# Mutating a minibinder against ABC-three component system middle component 2

The surface this minibinder covers lies where a helix of the target meets neighbouring strands. The helix presents positively charged side chains and two valines, while the strands add a largely hydrophobic patch with a proline and two aromatic rings. The target is ABC-three component system middle component 2, from Coriobacteriia.

Target sequence: MKTARVFNTTFEISLRVILLLDQADSGLDGQTIHAVDFIATYGKAFDISANSPNGDNPYMYCELGARETLTKRALRNLVVKGYVLPVATGRGFLYRTTFAGHRYALSLDTGYAEEYRKAAASALSLIQERGIESVISAIRKNAQRTTSIG

Starting binder, 85 residues: MDDLTPQEALQRIARIIADDGDGSPEGRALIQRAADAHPELREVVALIFEADKEPGKGRFDFSDEDEDEIFDAIFALRARLAAQQ

Predicted complex (target, then binder):
Amino acid sequence: MKTARVFNTTFEISLRVILLLDQADSGLDGQTIHAVDFIATYGKAFDISANSPNGDNPYMYCELGARETLTKRALRNLVVKGYVLPVATGRGFLYRTTFAGHRYALSLDTGYAEEYRKAAASALSLIQERGIESVISAIRKNAQRTTSIG
Amino acid sequence: MDDLTPQEALQRIARIIADDGDGSPEGRALIQRAADAHPELREVVALIFEADKEPGKGRFDFSDEDEDEIFDAIFALRARLAAQQ
Repeated sequence: MKTARVFNTTFEISLRVILLLDQADSGLDGQTIHAVDFIATYGKAFDISANSPNGDNPYMYCELGARETLTKRALRNLVVKGYVLPVATGRGFLYRTTFAGHRYALSLDTGYAEEYRKAAASALSLIQERGIESVISAIRKNAQRTTSIG
Repeated sequence: MDDLTPQEALQRIARIIADDGDGSPEGRALIQRAADAHPELREVVALIFEADKEPGKGRFDFSDEDEDEIFDAIFALRARLAAQQ
């Protein structure tokens, strides 16, 4: 199959976010959630090819900014539905699943959901190893390199 | 809204503004009644109506930054109200 999905709806992102939060041992801030989701969906393609097989992918980097906004909206919808709890800290909010959110995540038992869970767990491990600031910097550097073509 | 706790009213407000199309006159009236019934909600409700660029069109029209500010305020108030229990 050569066809790839080229966009993400708020609903599709909300399904991924509940899965990734259910993988996490602790609450995550919105920036981390966005980075994990990006790595789990696009970093897998990155990691598969040390030299990108198609070179630049400007559509992916256009999606980066749009996905950040959609991720925020997906989180808000999950909180409103009672699947995610925002926990106030001195630096903003951490988000974690509620019991209802955990049950919802378990109900998502498709082959895609299993593959996403694994990818999200790997992305979480990467962030734990390198630190979130280092990972976000690497993502932004890659985005700058490819958008310089126009 | 008069029958709801402040926490329940806040949750109802969050649902109204999160749903597509709930900028109806009915949704806006419910939000105003929540502020009238629950002084704790007045600041959040003020943020909602001040950020709404086209209040007569049946949809809330928030910029991304205004939406961020509104939901940050909602979540902070939710945490404060929960701590008072």

All structures and binding outcomes here are computed, not measured.

From binder helix 1, Gln11 and Arg15 hydrogen-bond to the backbone of target Val80. From binder helix 4, Glu67 and Asp68 form salt bridges with the target's basic residues, Phe71 lies against target Arg76, and Phe75 reaches the hydrophobic patch. Every mutation is in the binder, and each mutant is made from and compared with the baseline, the best design so far.

## Arg15 to Glu, Glu67 to Thr and Phe71 to Ile

Arg15 rests on target Val80 and bonds to its backbone, Glu67 pairs with target Arg73 and Arg76, and Phe71 covers that same Arg76. Relative to the baseline, these mutations greatly weaken the predicted association.

The mutant has no reliably modelled position on the target. Removing an acid and a flat ring from around one arginine is plausibly costly, though the charge reversal at position 15 may contribute.

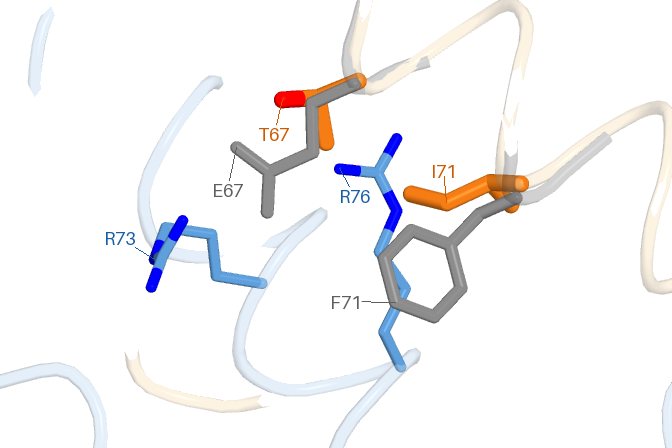
Phe71 to Ile and Glu67 to Thr, overlaid on the earlier pose near target Arg73 and Arg76, with old side chains gray, new ones orange and target residues blue. Only one of the repeated predictions is pictured each time, with dashes for its possible hydrogen bonds; some don't hold up in repeat predictions, and the text doesn't count them.

## Asp68 to Glu and Arg78 to Glu

On helix 4, Asp68 forms salt bridges with target Lys72 and Arg76, while Arg78 grazes target Val79, Leu85 and Pro86. With both mutations present, predicted binding appears sharply diminished.

The complex is too uncertain to read new contacts from. A longer acid may misalign the salt bridges, or a carboxylate at position 78 may suit its hydrophobic neighbours poorly.

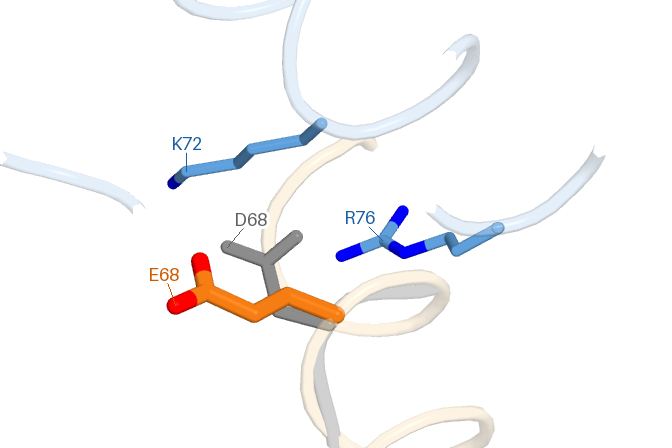
Asp68 to Glu, overlaid on the earlier pose, with target Lys72 and Arg76.

## Arg15 to Asp and Ala18 to Gln

Both positions are on helix 1, where Arg15 engages target Val80 and Ala18 brushes target Asn77 and Val80. This pair is predicted to weaken binding.

No dependable bound arrangement emerges. Aspartate lacks arginine's reach and hydrogen-bond donors, which could explain the loss, but the larger glutamine cannot be ruled out.

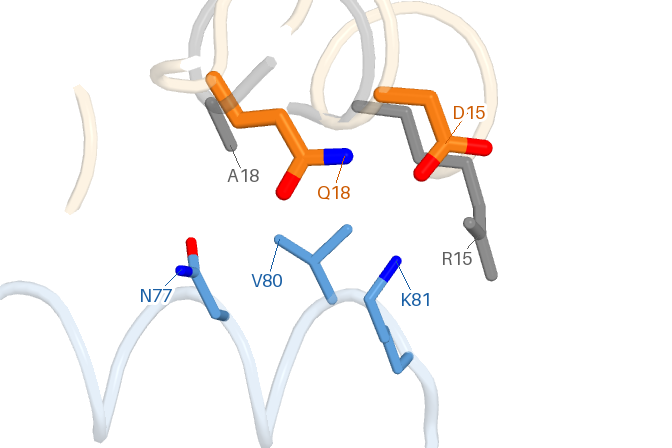
Ala18 to Gln and Arg15 to Asp, with target Asn77, Val80 and Lys81.

## Phe71 to Asn and Ala79 to Ser

Phe71 lies on target Arg76, and Ala79, further along helix 4, just reaches target Ala88. The mutant is modelled as a severely compromised binder.

Its placement is uncertain. Both mutations make a nonpolar side chain polar, and the likelier cost is at position 71, since a small amide cannot cover an arginine as a ring does.

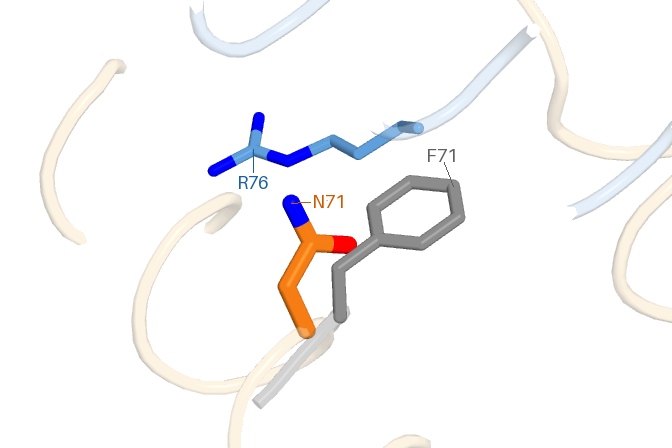
Phe71 to Asn, overlaid on the earlier pose, with target Arg76.

## Phe71 to Ile and Ala76 to Tyr

The ring against target Arg76 is replaced together with binder Ala76, a helix 4 residue in faint contact with target Phe93. The prediction classes this mutant as strongly affinity-reducing.

There are no trustworthy new contacts to inspect. Every mutant lacking Phe71 so far fares badly, which suggests that the ring matters, although each carries other mutations. The starting design remains the baseline.

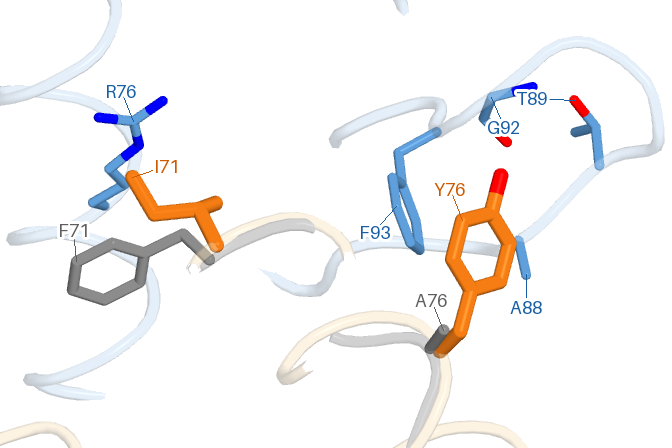
Phe71 to Ile and Ala76 to Tyr, overlaid on the earlier pose, with target Arg76, Ala88, Thr89, Gly92 and Phe93.

## Lys53 to Glu and Arg78 to Met

Lys53 sits in a loop with no lasting target contact, and Arg78 skims target Val79, Leu85 and Pro86. Relative to the baseline, the pair greatly strengthens the predicted association.

Met78 settles against target Val79 and Pro86. Binder Phe75 now also reaches target Tyr95, and binder Gln11 adds a hydrogen bond to the backbone of target Val79. Binder Arg15 loses its backbone bond and approaches the like charge of target Lys81.

Methionine is flexible like arginine but uncharged, so it probably fits this hydrophobic surface without the cost of stripping water from a charge. Glu53 still makes no stable contact, but could help by making the binder more negative opposite a basic site. Both mutations enter the baseline.

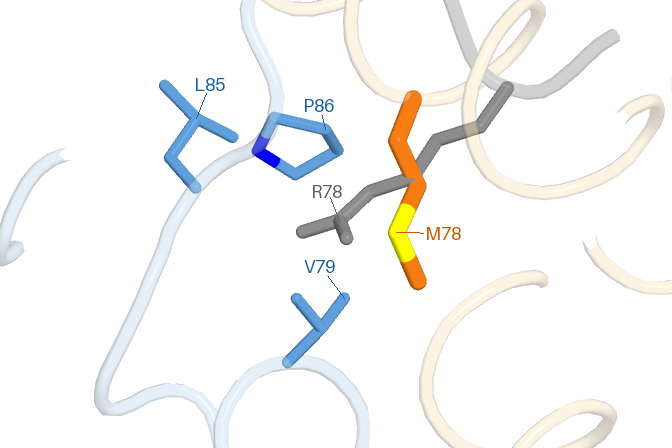
Arg78 to Met, with target Val79, Leu85 and Pro86.

## Phe71 to Gln and Phe75 to Tyr

Phe71 covers target Arg76, while Phe75 nestles among target Arg76, Val79, Pro86, Phe93 and Tyr95. With these mutations, computed binding appears greatly diminished.

The binder cannot be placed with confidence. Tyrosine may bury a hydroxyl without a partner, but losing the ring at position 71 could be explanation enough.

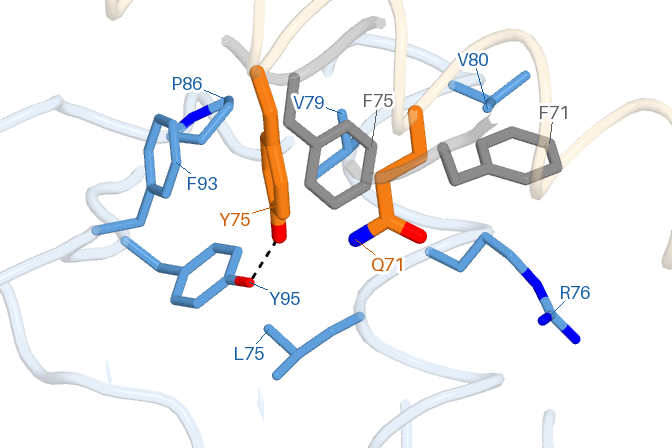
Phe75 to Tyr and Phe71 to Gln, with target Leu75, Arg76, Val79, Val80, Pro86, Phe93 and Tyr95.

## Ala18 to Leu, Asp19 to Glu and Asp66 to Thr

On helix 1 of the current baseline, Ala18 rests on target Val80 and Asp19 pairs with target Lys81. Asp66, on helix 4, has no regular target partner. Together the mutations are predicted to leave binding about unchanged.

Leu18 spreads over target Arg76, Asn77 and Val80, and Glu19 keeps the salt bridge. Both Glu19 and binder Gln11 gain packing against target Val80, while Thr66 stays uninvolved. The extra contacts bring no evident benefit, and the mutant is not kept.

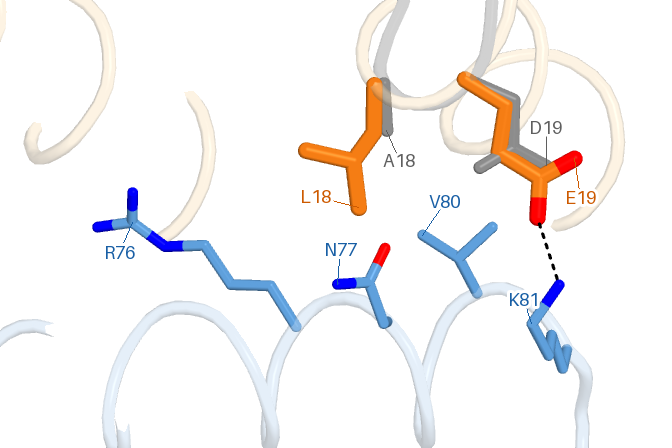
Ala18 to Leu and Asp19 to Glu, with target Arg76, Asn77, Val80 and Lys81.

## Asp2 to Glu and Asp19 to Glu

Asp2 lies in a loop without persistent target contact, and Asp19 bridges to target Lys81. The mutant is modelled as roughly equivalent to the baseline, which stays in place.

Glu2 finds no partner, while Glu19 retains the bridge and leans on target Val80. A flexible lysine can presumably meet an acid of either length.

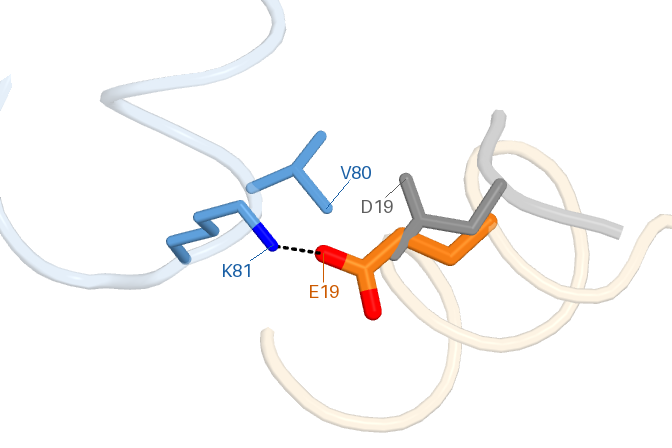
Asp19 to Glu, with target Val80 and Lys81.

## Phe71 to Trp and Phe75 to Val

The ring on target Arg76 grows, while the side chain spanning target Arg76, Val79, Pro86, Phe93 and Tyr95 shrinks. The predicted effect is a large reduction in affinity.

Trp71 contacts target Arg76 and Val80, but Val75 keeps only the strand contacts. Binder Ala79 gains target Pro86 and Phe93, while binder Glu67 loses target Arg73 and binder Ala82 loses target Leu85. Valine seems too short to link the target's helix and strands, and tryptophan's bulk may also shift helix 4.

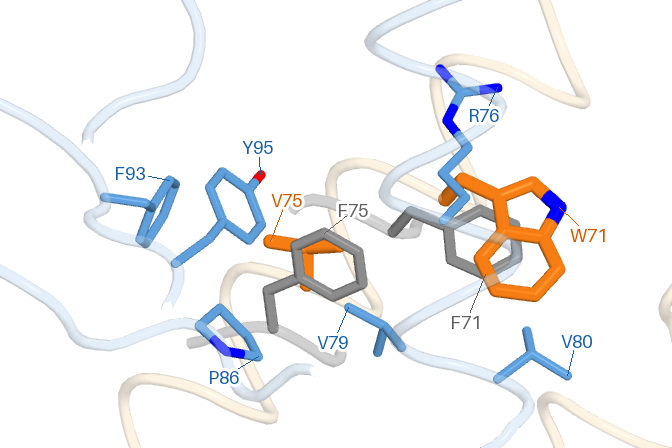
Phe75 to Val and Phe71 to Trp, with target Arg76, Val79, Val80, Pro86, Phe93 and Tyr95.

## Glu67 to His and Asp72 to Leu

On helix 4, Glu67 pairs with target Arg73 and Arg76, and Asp72 lightly touches target Phe93. Compared with the baseline, the mutations weaken the modelled association.

His67 lies against target Arg76 and hydrogen-bonds to it, but the salt bridges are gone. Leu72 meets target Phe93 as binder Ala76 loses it, so one hydrophobic contact replaces another. Removing two acids may reduce attraction to this basic surface.

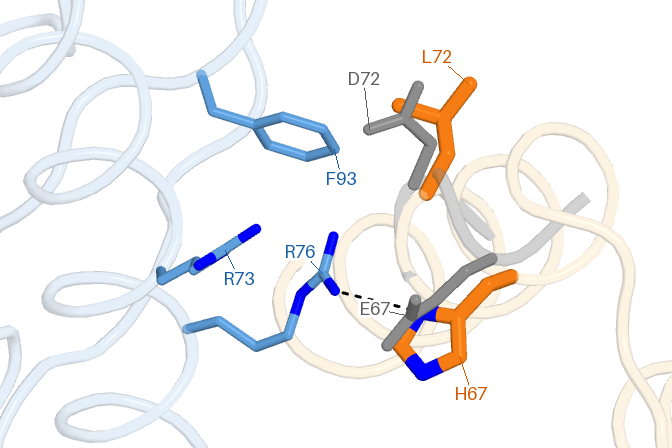
Glu67 to His and Asp72 to Leu, with target Arg73, Arg76 and Phe93.

## Gln11 to Asn and Ala79 to Thr

Gln11 hydrogen-bonds to the backbone of target Val79 and Val80, and binder Ala79 sits against target Val87 and Ala88. In the presence of the two mutations, predicted binding appears much diminished.

Asn11 scarcely reaches the two valines. Thr79 gains a backbone hydrogen bond at target Ala88 but gives up Val87, and binder Ala82 leaves target Leu85. Asparagine offers the same amide on a chain one carbon shorter, so lost reach is a plausible cause, alongside possible crowding by threonine.

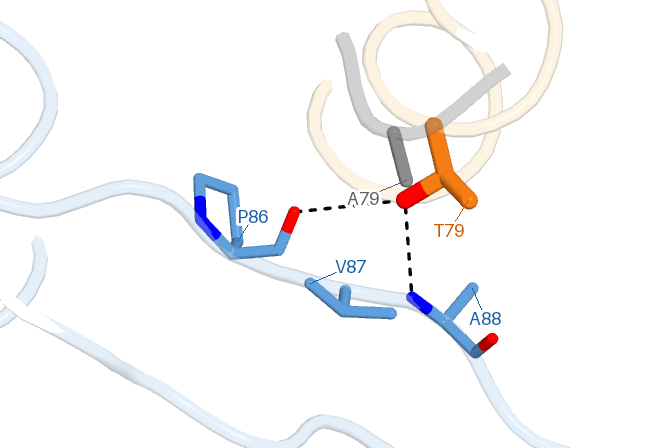
Ala79 to Thr, with target Pro86, Val87 and Ala88.

## Gln11 to Leu and Asp72 to Met

Gln11 holds the backbone of target Val79 and Val80, whereas Asp72 only grazes target Phe93. This mutant is predicted to be a far poorer binder.

Leu11 makes only a glancing contact with target Val80. Met72 lies on target Phe93, which binder Ala76 loses. Binder Arg15 regains its backbone bond and binder Asp64 pairs with target Arg73, apparently without compensating. Leucine's side chain cannot hydrogen-bond, which again points to Gln11, though an acid is also lost.

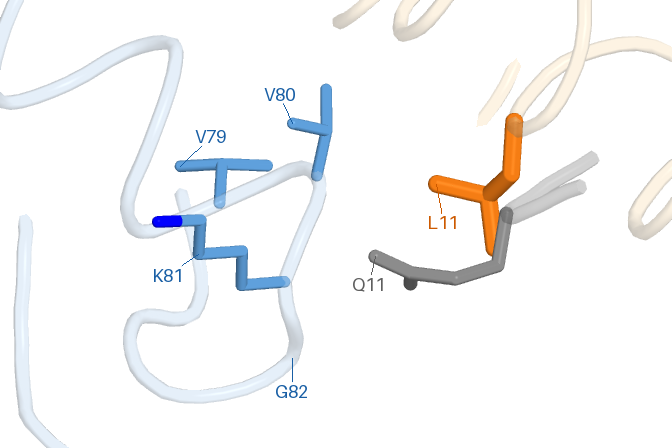
Gln11 to Leu, with target Val79, Val80, Lys81 and Gly82.

## Ile17 to Val, Ala18 to Leu and Lys57 to Ser

Ala18 touches target Val80, while Ile17 on helix 1 and Lys57 in a loop make no sustained target contact. The mutant is modelled as an improved binder, and all three mutations join the baseline.

Leu18 lies against target Val80, as binder Asp19 now does, while Val17 and Ser57 remain outside the interface. Binder Glu67 loses both salt bridges, so these seem dispensable here. Leucine may cover the valine better, but it also appears in an earlier neutral mutant. The contacts therefore do not fully explain the gain, which could involve internal packing or the removal of a positive charge.

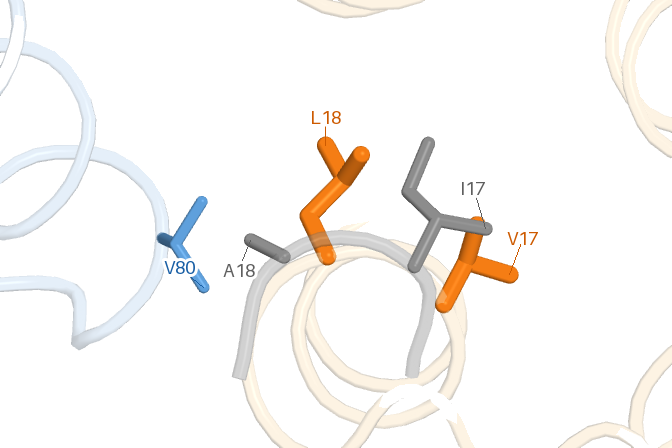
Ala18 to Leu and Ile17 to Val, with target Val80.

## Gln11 to Glu, Ala76 to Trp and Ala82 to Trp

Gln11 bonds to the backbone of target Val79 and Val80, while on binder helix 4, Ala76 rests on target Phe93 and Ala82 on target Leu85. The prediction classes this combination as strongly affinity-reducing, and it is not kept.

Glu11 has no lasting contact with the target, and each tryptophan meets only the residue its alanine touches in the baseline. A charged glutamate side chain cannot donate hydrogen bonds to backbone carbonyls as glutamine can, which probably contributes to the loss. The two bulky rings may also crowd a close fit.

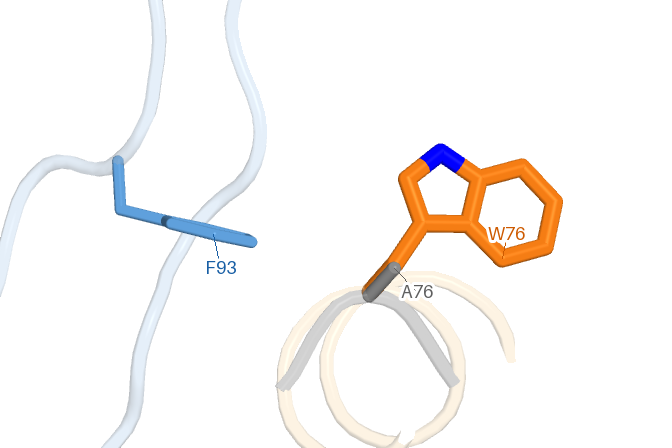
Ala76 to Trp, with target Phe93.

## Asp19 to Glu and Asp66 to Thr

Asp19 now rests on target Val80 as well as pairing with target Lys81, and Asp66 has no steady partner. The mutations do not appreciably alter the predicted association, and neither is carried forward.

Glu19 keeps the salt bridge without the valine contact, and Thr66 remains unengaged. As before, the length of the acid at position 19 seems to matter little.

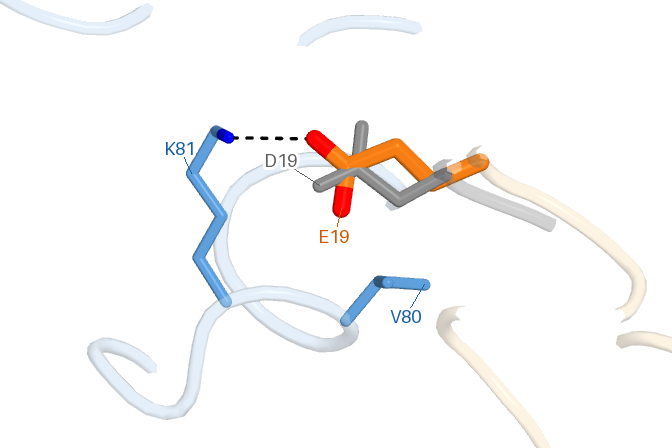
Asp19 to Glu, with target Val80 and Lys81.

## The final design and what the target wants

The best design carries Ile17 to Val, Ala18 to Leu, Lys53 to Glu, Lys57 to Ser and Arg78 to Met. It is predicted to bind far better than the start, with a confidently modelled interface.

Final sequence: MDDLTPQEALQRIARIVLDDGDGSPEGRALIQRAADAHPELREVVALIFEADEEPGSGRFDFSDEDEDEIFDAIFALMARLAAQQ

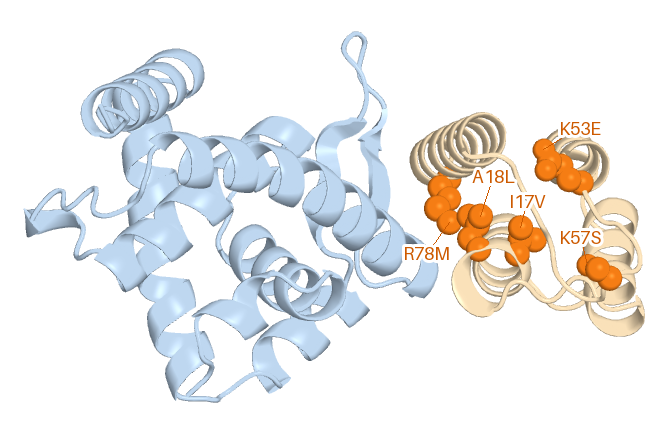
The whole final complex, with the target pale blue, the binder pale orange and side chains that differ from the start as orange spheres.

Because the mutations always come in groups, preferences at single positions are inferences. On binder helix 4, the predictions favor phenylalanine at 71 against target Arg76, phenylalanine at 75 between the target's helix and strands, and a flexible hydrophobic residue, methionine, at 78 against target Val79 and Pro86. Binder Asp68 supplies a short acid for target Arg76, and alanines at binder positions 76, 79 and 82 fit closely against the strands.

On binder helix 1, they favor glutamine at 11, with the length and hydrogen-bond donor to reach the target backbone. Binder Arg15 and Leu18 cover target Val80, and either acid at binder position 19 serves target Lys81.

The predictions disfavor combinations that replace Gln11 or either interface phenylalanine, put an acid at 15 or 78, enlarge those helix 4 alanines, or remove the acids at 67 and 72. They favor preserving this close fit over simply adding contacts.